Researcher: The target is the molybdopterin synthase sulfur carrier subunit from Thripinae: MPDAVELPPPQQQQQEEGGRLVAEAGEGAGAGAVSLRVLLFAGARELAGTAEGVLTGVPARTDAAHLLGRVTEAFSLGAMAGSFILALNHDYVMPGDRVRVRDGDELAVIPPLSGG

The starting binder is a nanobody: QVQLQESGGGLVQAGGSLRLSCAASGRTSSIRTIGWFRQAPGKEREFVATIRWRGGKTYYTDSVKGRFTISRDNAKNTVYLQMNSLKPDDTAVYYCAAADVIVTGVFLEEDFDYWGQGTQVTVSS

This is the structural model for those sequences.
Amino acid sequence: MPDAVELPPPQQQQQEEGGRLVAEAGEGAGAGAVSLRVLLFAGARELAGTAEGVLTGVPARTDAAHLLGRVTEAFSLGAMAGSFILALNHDYVMPGDRVRVRDGDELAVIPPLSGG
Amino acid sequence: QVQLQESGGGLVQAGGSLRLSCAASGRTSSIRTIGWFRQAPGKEREFVATIRWRGGKTYYTDSVKGRFTISRDNAKNTVYLQMNSLKPDDTAVYYCAAADVIVTGVFLEEDFDYWGQGTQVTVSS
Repeated sequence: MPDAVELPPPQQQQQEEGGRLVAEAGEGAGAGAVSLRVLLFAGARELAGTAEGVLTGVPARTDAAHLLGRVTEAFSLGAMAGSFILALNHDYVMPGDRVRVRDGDELAVIPPLSGG
Repeated sequence: QVQLQESGGGLVQAGGSLRLSCAASGRTSSIRTIGWFRQAPGKEREFVATIRWRGGKTYYTDSVKGRFTISRDNAKNTVYLQMNSLKPDDTAVYYCAAADVIVTGVFLEEDFDYWGQGTQVTVSS
């Protein structure tokens, strides 16, 4: 129900039914909501106070900007908002990208490194 | 809104090659991921290869790596699957599929919104 901000508990993993094919179009929002495993690196980890967490209630089709906003809020990353790079399942995604996500997908929050 | 038309299937001897084509029409600017699935008799449809519509990053299922190459001709809105060193186990109906979102990690039938009608590939031993 509420998928909102939850400060990082120690590892919380739910086994969710995902990946079910619905042959027709129109697969909807709420019922298709998924949970992502969030990994936080470097300054994002320090700012969040944890190296990992879970983001719940994510629409199965969304965009990287939405994910960025949700992660920023859920893990209190406002001090570095807009400077993250996201990787979904080890692939970088840019803020203008629309993406498909499913339960258990991995979302890495990677702050920029100095150098260059 | 997107229509996909496969061609290039046929009968070929083991060790041979075929090139499949998938022509996209309609609202092709909405496509983000496009590729191929296949369905062998008595089996479920399985992922073969995809390519990102922009940037051209490719992904392959393990059983075809090194033998199949997916590519795209942006000017013609066409995606190709070059299949070399074909094996009888590659016998299947091959489907072109496209999505208006980026798909990563695992490529499942449900991730794709638009499908062609399929083209038969038969590899004789």

How does it sit?

Modeller: All structures and binding outcomes here are computational estimates, and none has been measured. Numbering is sequential along each chain, not by an antibody scheme, and residues belong to the binder unless I call them the target's.

CDR3 lies along a target strand, where Ile102 makes backbone-to-backbone hydrogen bonds with target Arg98 and Arg100, and Val101 packs alongside. Asp100 and Asp113 form salt bridges with target Arg61, and Asp111 with target Arg100 and Arg102. From CDR2, Arg52, Lys57 and Tyr59 converge on Asp91 in a target loop.

Researcher: Each trial is compared with the parent, the best design so far. What does E109A do?

Modeller: It is predicted to leave binding about the same. Neither glutamate nor alanine at this CDR3 position holds a steady target contact. Arg54 gains a salt bridge with target Asp97, without evident benefit, and the parent stays.

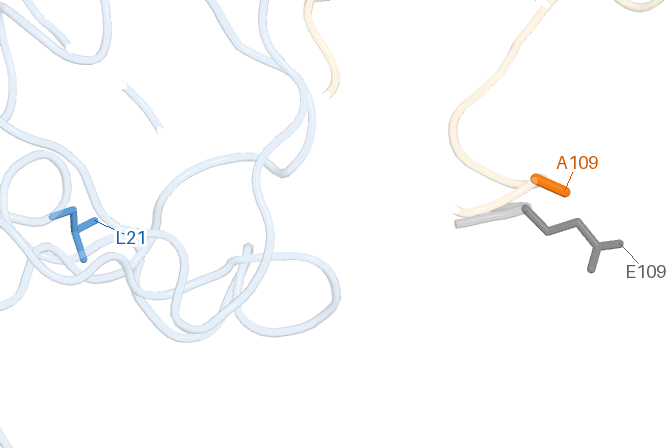
E109A near target Leu21, with the old side chain gray, the new one orange and target residues blue. These views use one predicted model apiece and draw its polar contacts as dashes; a bond that most other predictions lack is treated as absent in the text.

Researcher: What about R52F with V103A?

Modeller: The pair is predicted to impair binding and is dropped. Phe52 rests against target Asp91 but cannot form arginine's salt bridge, while Ala103 packs against target Arg100, which valine only grazes. The pose shifts, bringing Arg32 and Arg54 to target Asp97. Lost charge pairing at position 52 may contribute, but neither mutation is isolated.

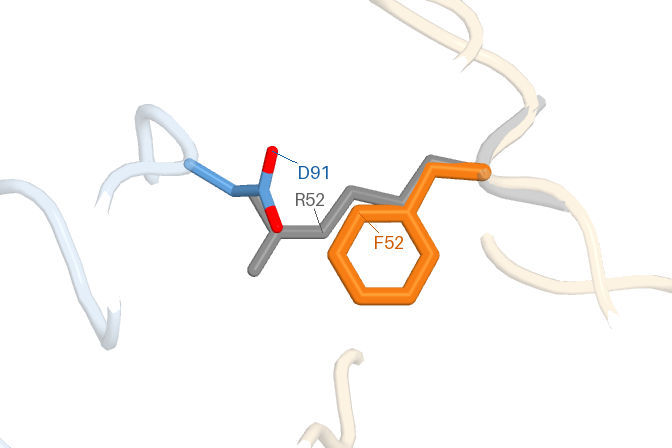
R52F beside target Asp91, with the old binder overlaid on the new pose.

Researcher: And D111L with D113Y?

Modeller: These are predicted to impair binding severely, so the parent stands. The aspartates pair with target Arg61, Arg100 and Arg102, whereas the variant cannot be placed reliably. Uncharged, bulkier side chains probably suit such a positive patch poorly.

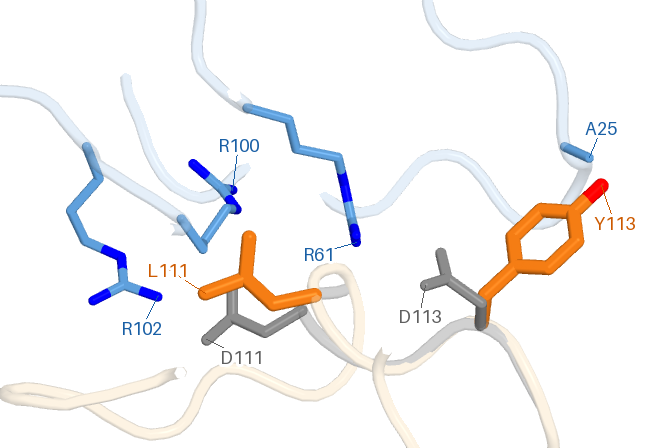
D111L and D113Y overlaid on the parent's pose, with target Ala25, Arg61, Arg100 and Arg102.

Researcher: How do D100S and L108F fare?

Modeller: Together they are predicted to impair binding and are not kept. Ser100 gives up the salt bridge with target Arg61, only brushing it and target Arg98. Phe108 lies against target Arg102, as leucine does. The pose also moves, and either mutation could be responsible.

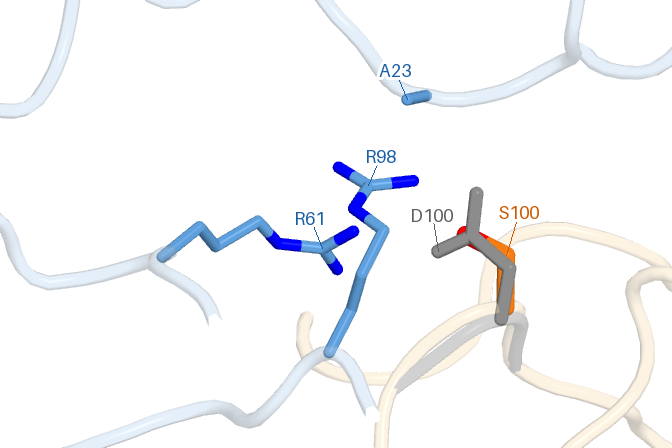
D100S with target Ala23, Arg61 and Arg98, the old binder overlaid on the new pose.

Researcher: What happens with I102A and D111N?

Modeller: They are predicted to impair binding greatly and are discarded. No dependable pose emerges. Alanine has less bulk to offer where Ile102 meets target Asp97 and Val99, and asparagine lacks the charge that Asp111 presents to target Arg100 and Arg102. Either loss could plausibly unsettle CDR3.

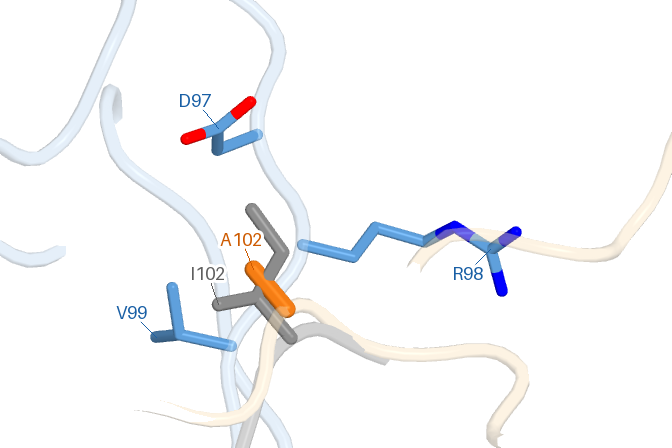
I102A with target Asp97, Arg98 and Val99.

Researcher: And V103I alone?

Modeller: This mutation is predicted to improve binding, and the variant becomes the parent. Isoleucine adds one carbon but, like valine, only grazes target Arg100. The pose shifts, so the benefit may be indirect; the residue's own contacts do not explain it.

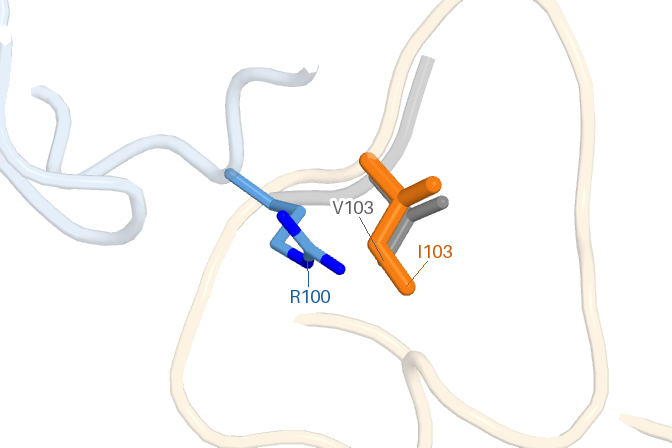
V103I beside target Arg100, with the old binder overlaid on the new pose.

Researcher: What do E110Y and D113S do to that parent?

Modeller: They are predicted to impair binding, so neither carries forward. Glu110 skims target Arg100, while Tyr110 settles against target Gln13 in a shifted pose. Ser113 loses the salt bridge with target Arg61. The new packing may not repay the removal of two negative charges near target arginines.

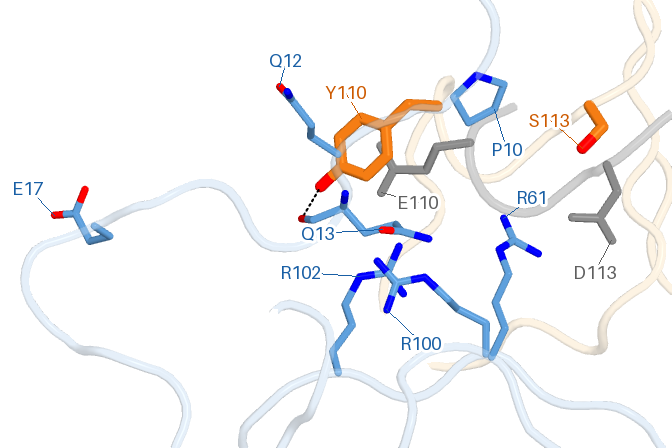
E110Y and D113S with target Pro10, Gln12, Gln13, Glu17, Arg61, Arg100 and Arg102.

Researcher: How about R52W with G105Q?

Modeller: Predicted binding is essentially unchanged, and the parent remains. Trp52 trades the salt bridge with target Asp91 for packing. Gln105 packs and hydrogen-bonds with target Asn89, which glycine hardly reaches. As the pose adjusts, gains and losses may cancel.

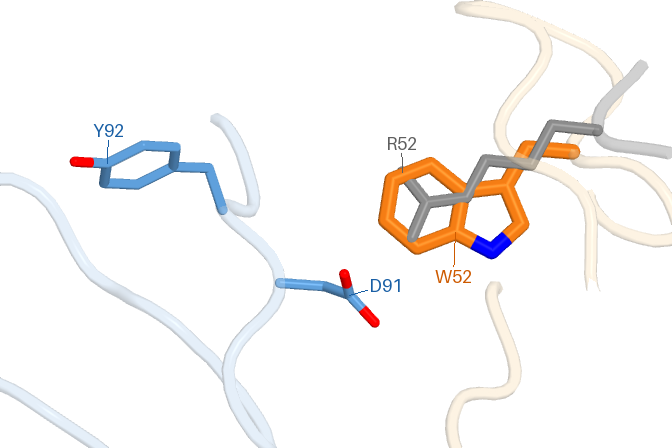
R52W with target Asp91 and Tyr92.

Researcher: And T104Q with D113S?

Modeller: That combination is predicted to impair binding sharply and is set aside. Thr104 nestles against target Leu88 and Asp91, hydrogen-bonding to target Asn89 and the backbone of target Leu88. The longer glutamine keeps only the backbone bond, and Ser113 again loses target Arg61. Compact threonine probably fits better, though the mutations' shares are unknown.

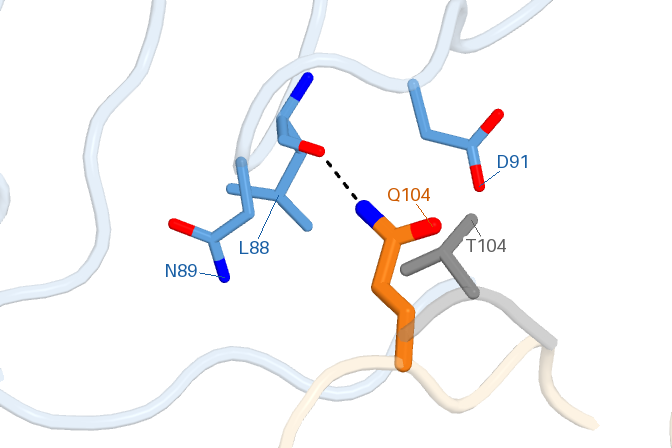
T104Q with target Leu88, Asn89 and Asp91.

Researcher: What comes of K57I and V101P?

Modeller: They are predicted to impair binding heavily, leaving the parent in place. Ile57 cannot keep lysine's salt bridge with target Asp91. Pro101 touches the same residues as valine, but the pose shifts and Asp100 loses its bridge to target Arg61. Proline's constrained backbone might also strain the neighbouring strand pairing.

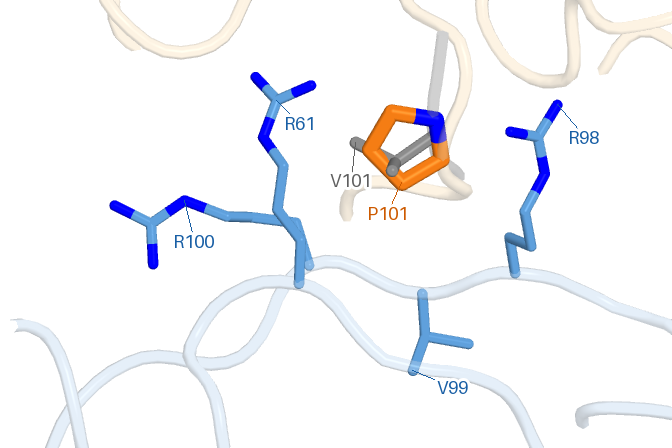
V101P with target Arg61, Arg98, Val99 and Arg100.

Researcher: What about R32F with I102V?

Modeller: The pair is predicted to improve binding, and both join the parent. In CDR1, Arg32 has no stable contact, whereas Phe32 packs against target Asp97 and Arg98. Val102 preserves the backbone pairing and touches target Val99 as well as target Asp97. In the shifted pose, Arg52 gains a hydrogen bond to the backbone of target Tyr92, and Val106 a backbone hydrogen bond with target Arg100. Added aromatic packing and a closer strand fit may both help.

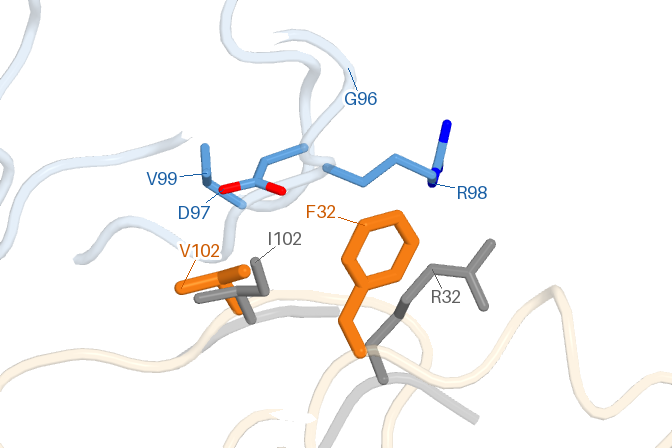
R32F and I102V with target Gly96, Asp97, Arg98 and Val99.

Researcher: And D100P with D111G?

Modeller: These are predicted to impair binding drastically and are dropped. Pro100 loses the salt bridge with target Arg61. Gly111 keeps a backbone hydrogen bond to that residue but has no side chain to pair with target Arg100 and Arg102. This again suggests that Asp111 matters, although both mutations also alter backbone flexibility.

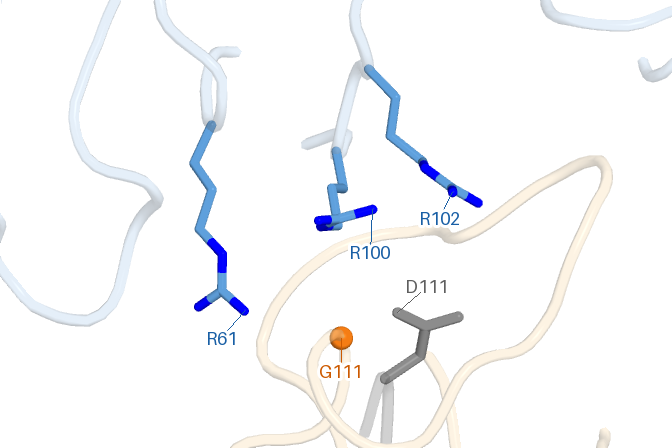
D111G with target Arg61, Arg100 and Arg102.

Researcher: How do G55T and D100E compare?

Modeller: They are predicted to improve binding, giving a new parent. Thr55 in CDR2 packs against target Met94, where glycine has no lasting contact, and Arg52 gains a salt bridge with target Asp97. Glu100 stays negative but loses the bridge to target Arg61 and only brushes target Arg98. That bridge therefore seems dispensable here. The CDR2 contacts may explain the gain, but neither mutation can take sole credit.

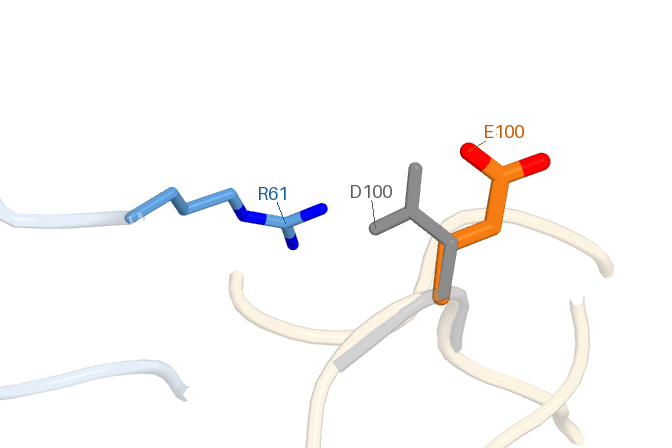
D100E near target Arg61.

Researcher: What do R52K and V101L do?

Modeller: They are predicted to impair binding strongly and are not retained. Lys52 keeps the salt bridge with target Asp91 but loses arginine's links to target Asp97 and Tyr92. Leu101 meets the same residues as valine, while Asp111 loses its backbone hydrogen bond to target Arg61. Lysine probably cannot span as many partners as arginine's broad tip, and leucine may crowd the strand.

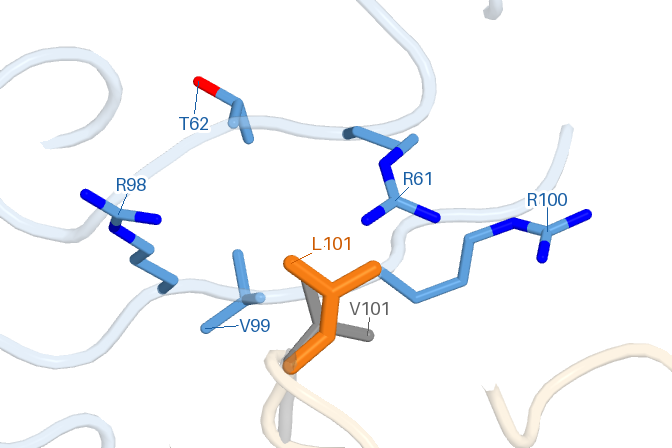
V101L with target Arg61, Thr62, Arg98, Val99 and Arg100.

Researcher: And L108I?

Modeller: Binding is predicted to hold about level, and the parent is kept. Leucine packs against target Arg102 while isoleucine just skims it, suggesting that close packing there adds little.

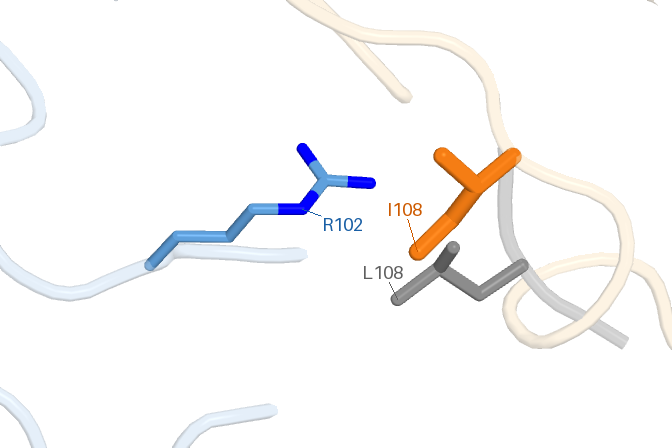
L108I beside target Arg102.

Researcher: What about R54Q?

Modeller: No appreciable change in binding is predicted, so Arg54 stays. Glutamine loses the salt bridge with target Asp97 and finds no steady replacement. Perhaps Arg52, which pairs with the same aspartate, makes that bridge redundant.

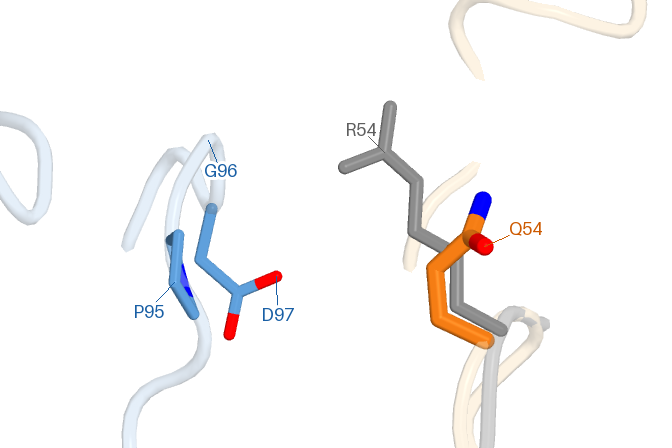
R54Q with target Pro95, Gly96 and Asp97.

Researcher: And Y59S with I103T?

Modeller: This pair is predicted to impair binding and is not adopted. The short Ser59 loses tyrosine's hydrogen bond to target Asp91, while Thr103, like isoleucine, only grazes target Arg100. Glu110 gains a salt bridge with that arginine, apparently too little to offset the lost bond, the more polar residue at 103, or both.

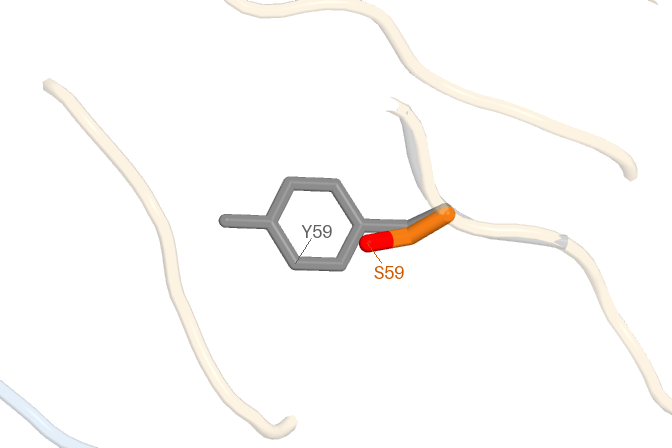
Y59S, with the old binder overlaid on the new pose and no target residue close enough to draw.

Researcher: Which design is best overall?

Modeller: The one carrying R32F, G55T, D100E, I102V and V103I. It is predicted to bind far better than the start, with a confidently modelled interface.

Its sequence is: QVQLQESGGGLVQAGGSLRLSCAASGRTSSIFTIGWFRQAPGKEREFVATIRWRTGKTYYTDSVKGRFTISRDNAKNTVYLQMNSLKPDDTAVYYCAAAEVVITGVFLEEDFDYWGQGTQVTVSS

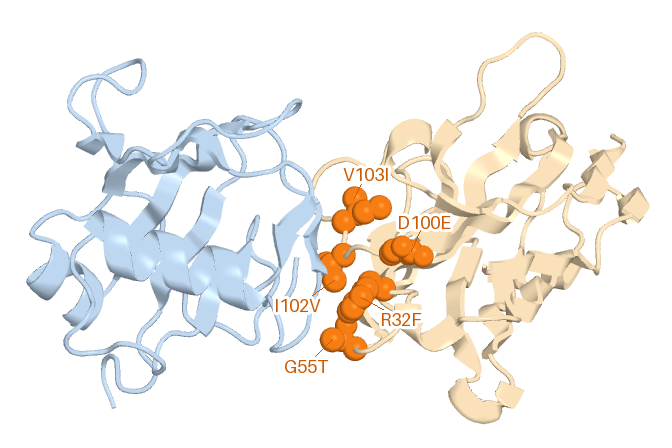
The final complex, with the target pale blue, the binder pale orange and side chains that differ from the start as orange spheres.

Researcher: So what does this target want from a binder?

Modeller: The predictions favor a CDR3 that pairs its backbone with target Arg98 and Arg100, using the beta-branched hydrophobic residues Val101, Val102 and Ile103, followed by a compact, polar Thr104 at target Asn89. They favor aspartates at 111 and 113 facing target Arg61, Arg100 and Arg102. Around that core, Arg52 spans target Asp91 and Asp97, Tyr59 hydrogen-bonds to target Asp91, aromatic Phe32 covers target Asp97 and Arg98, and small Thr55 meets target Met94.

Positions 54, 108 and 109 tolerate the mutations tried. Most other evidence comes from paired mutations, so individual roles remain inferences. With that caution, the predictions argue against removing the charge at 111 or 113, placing proline or leucine at 101, shrinking 102 to alanine, lengthening 104, or thinning the CDR2 network around target Asp91 without compensating contacts.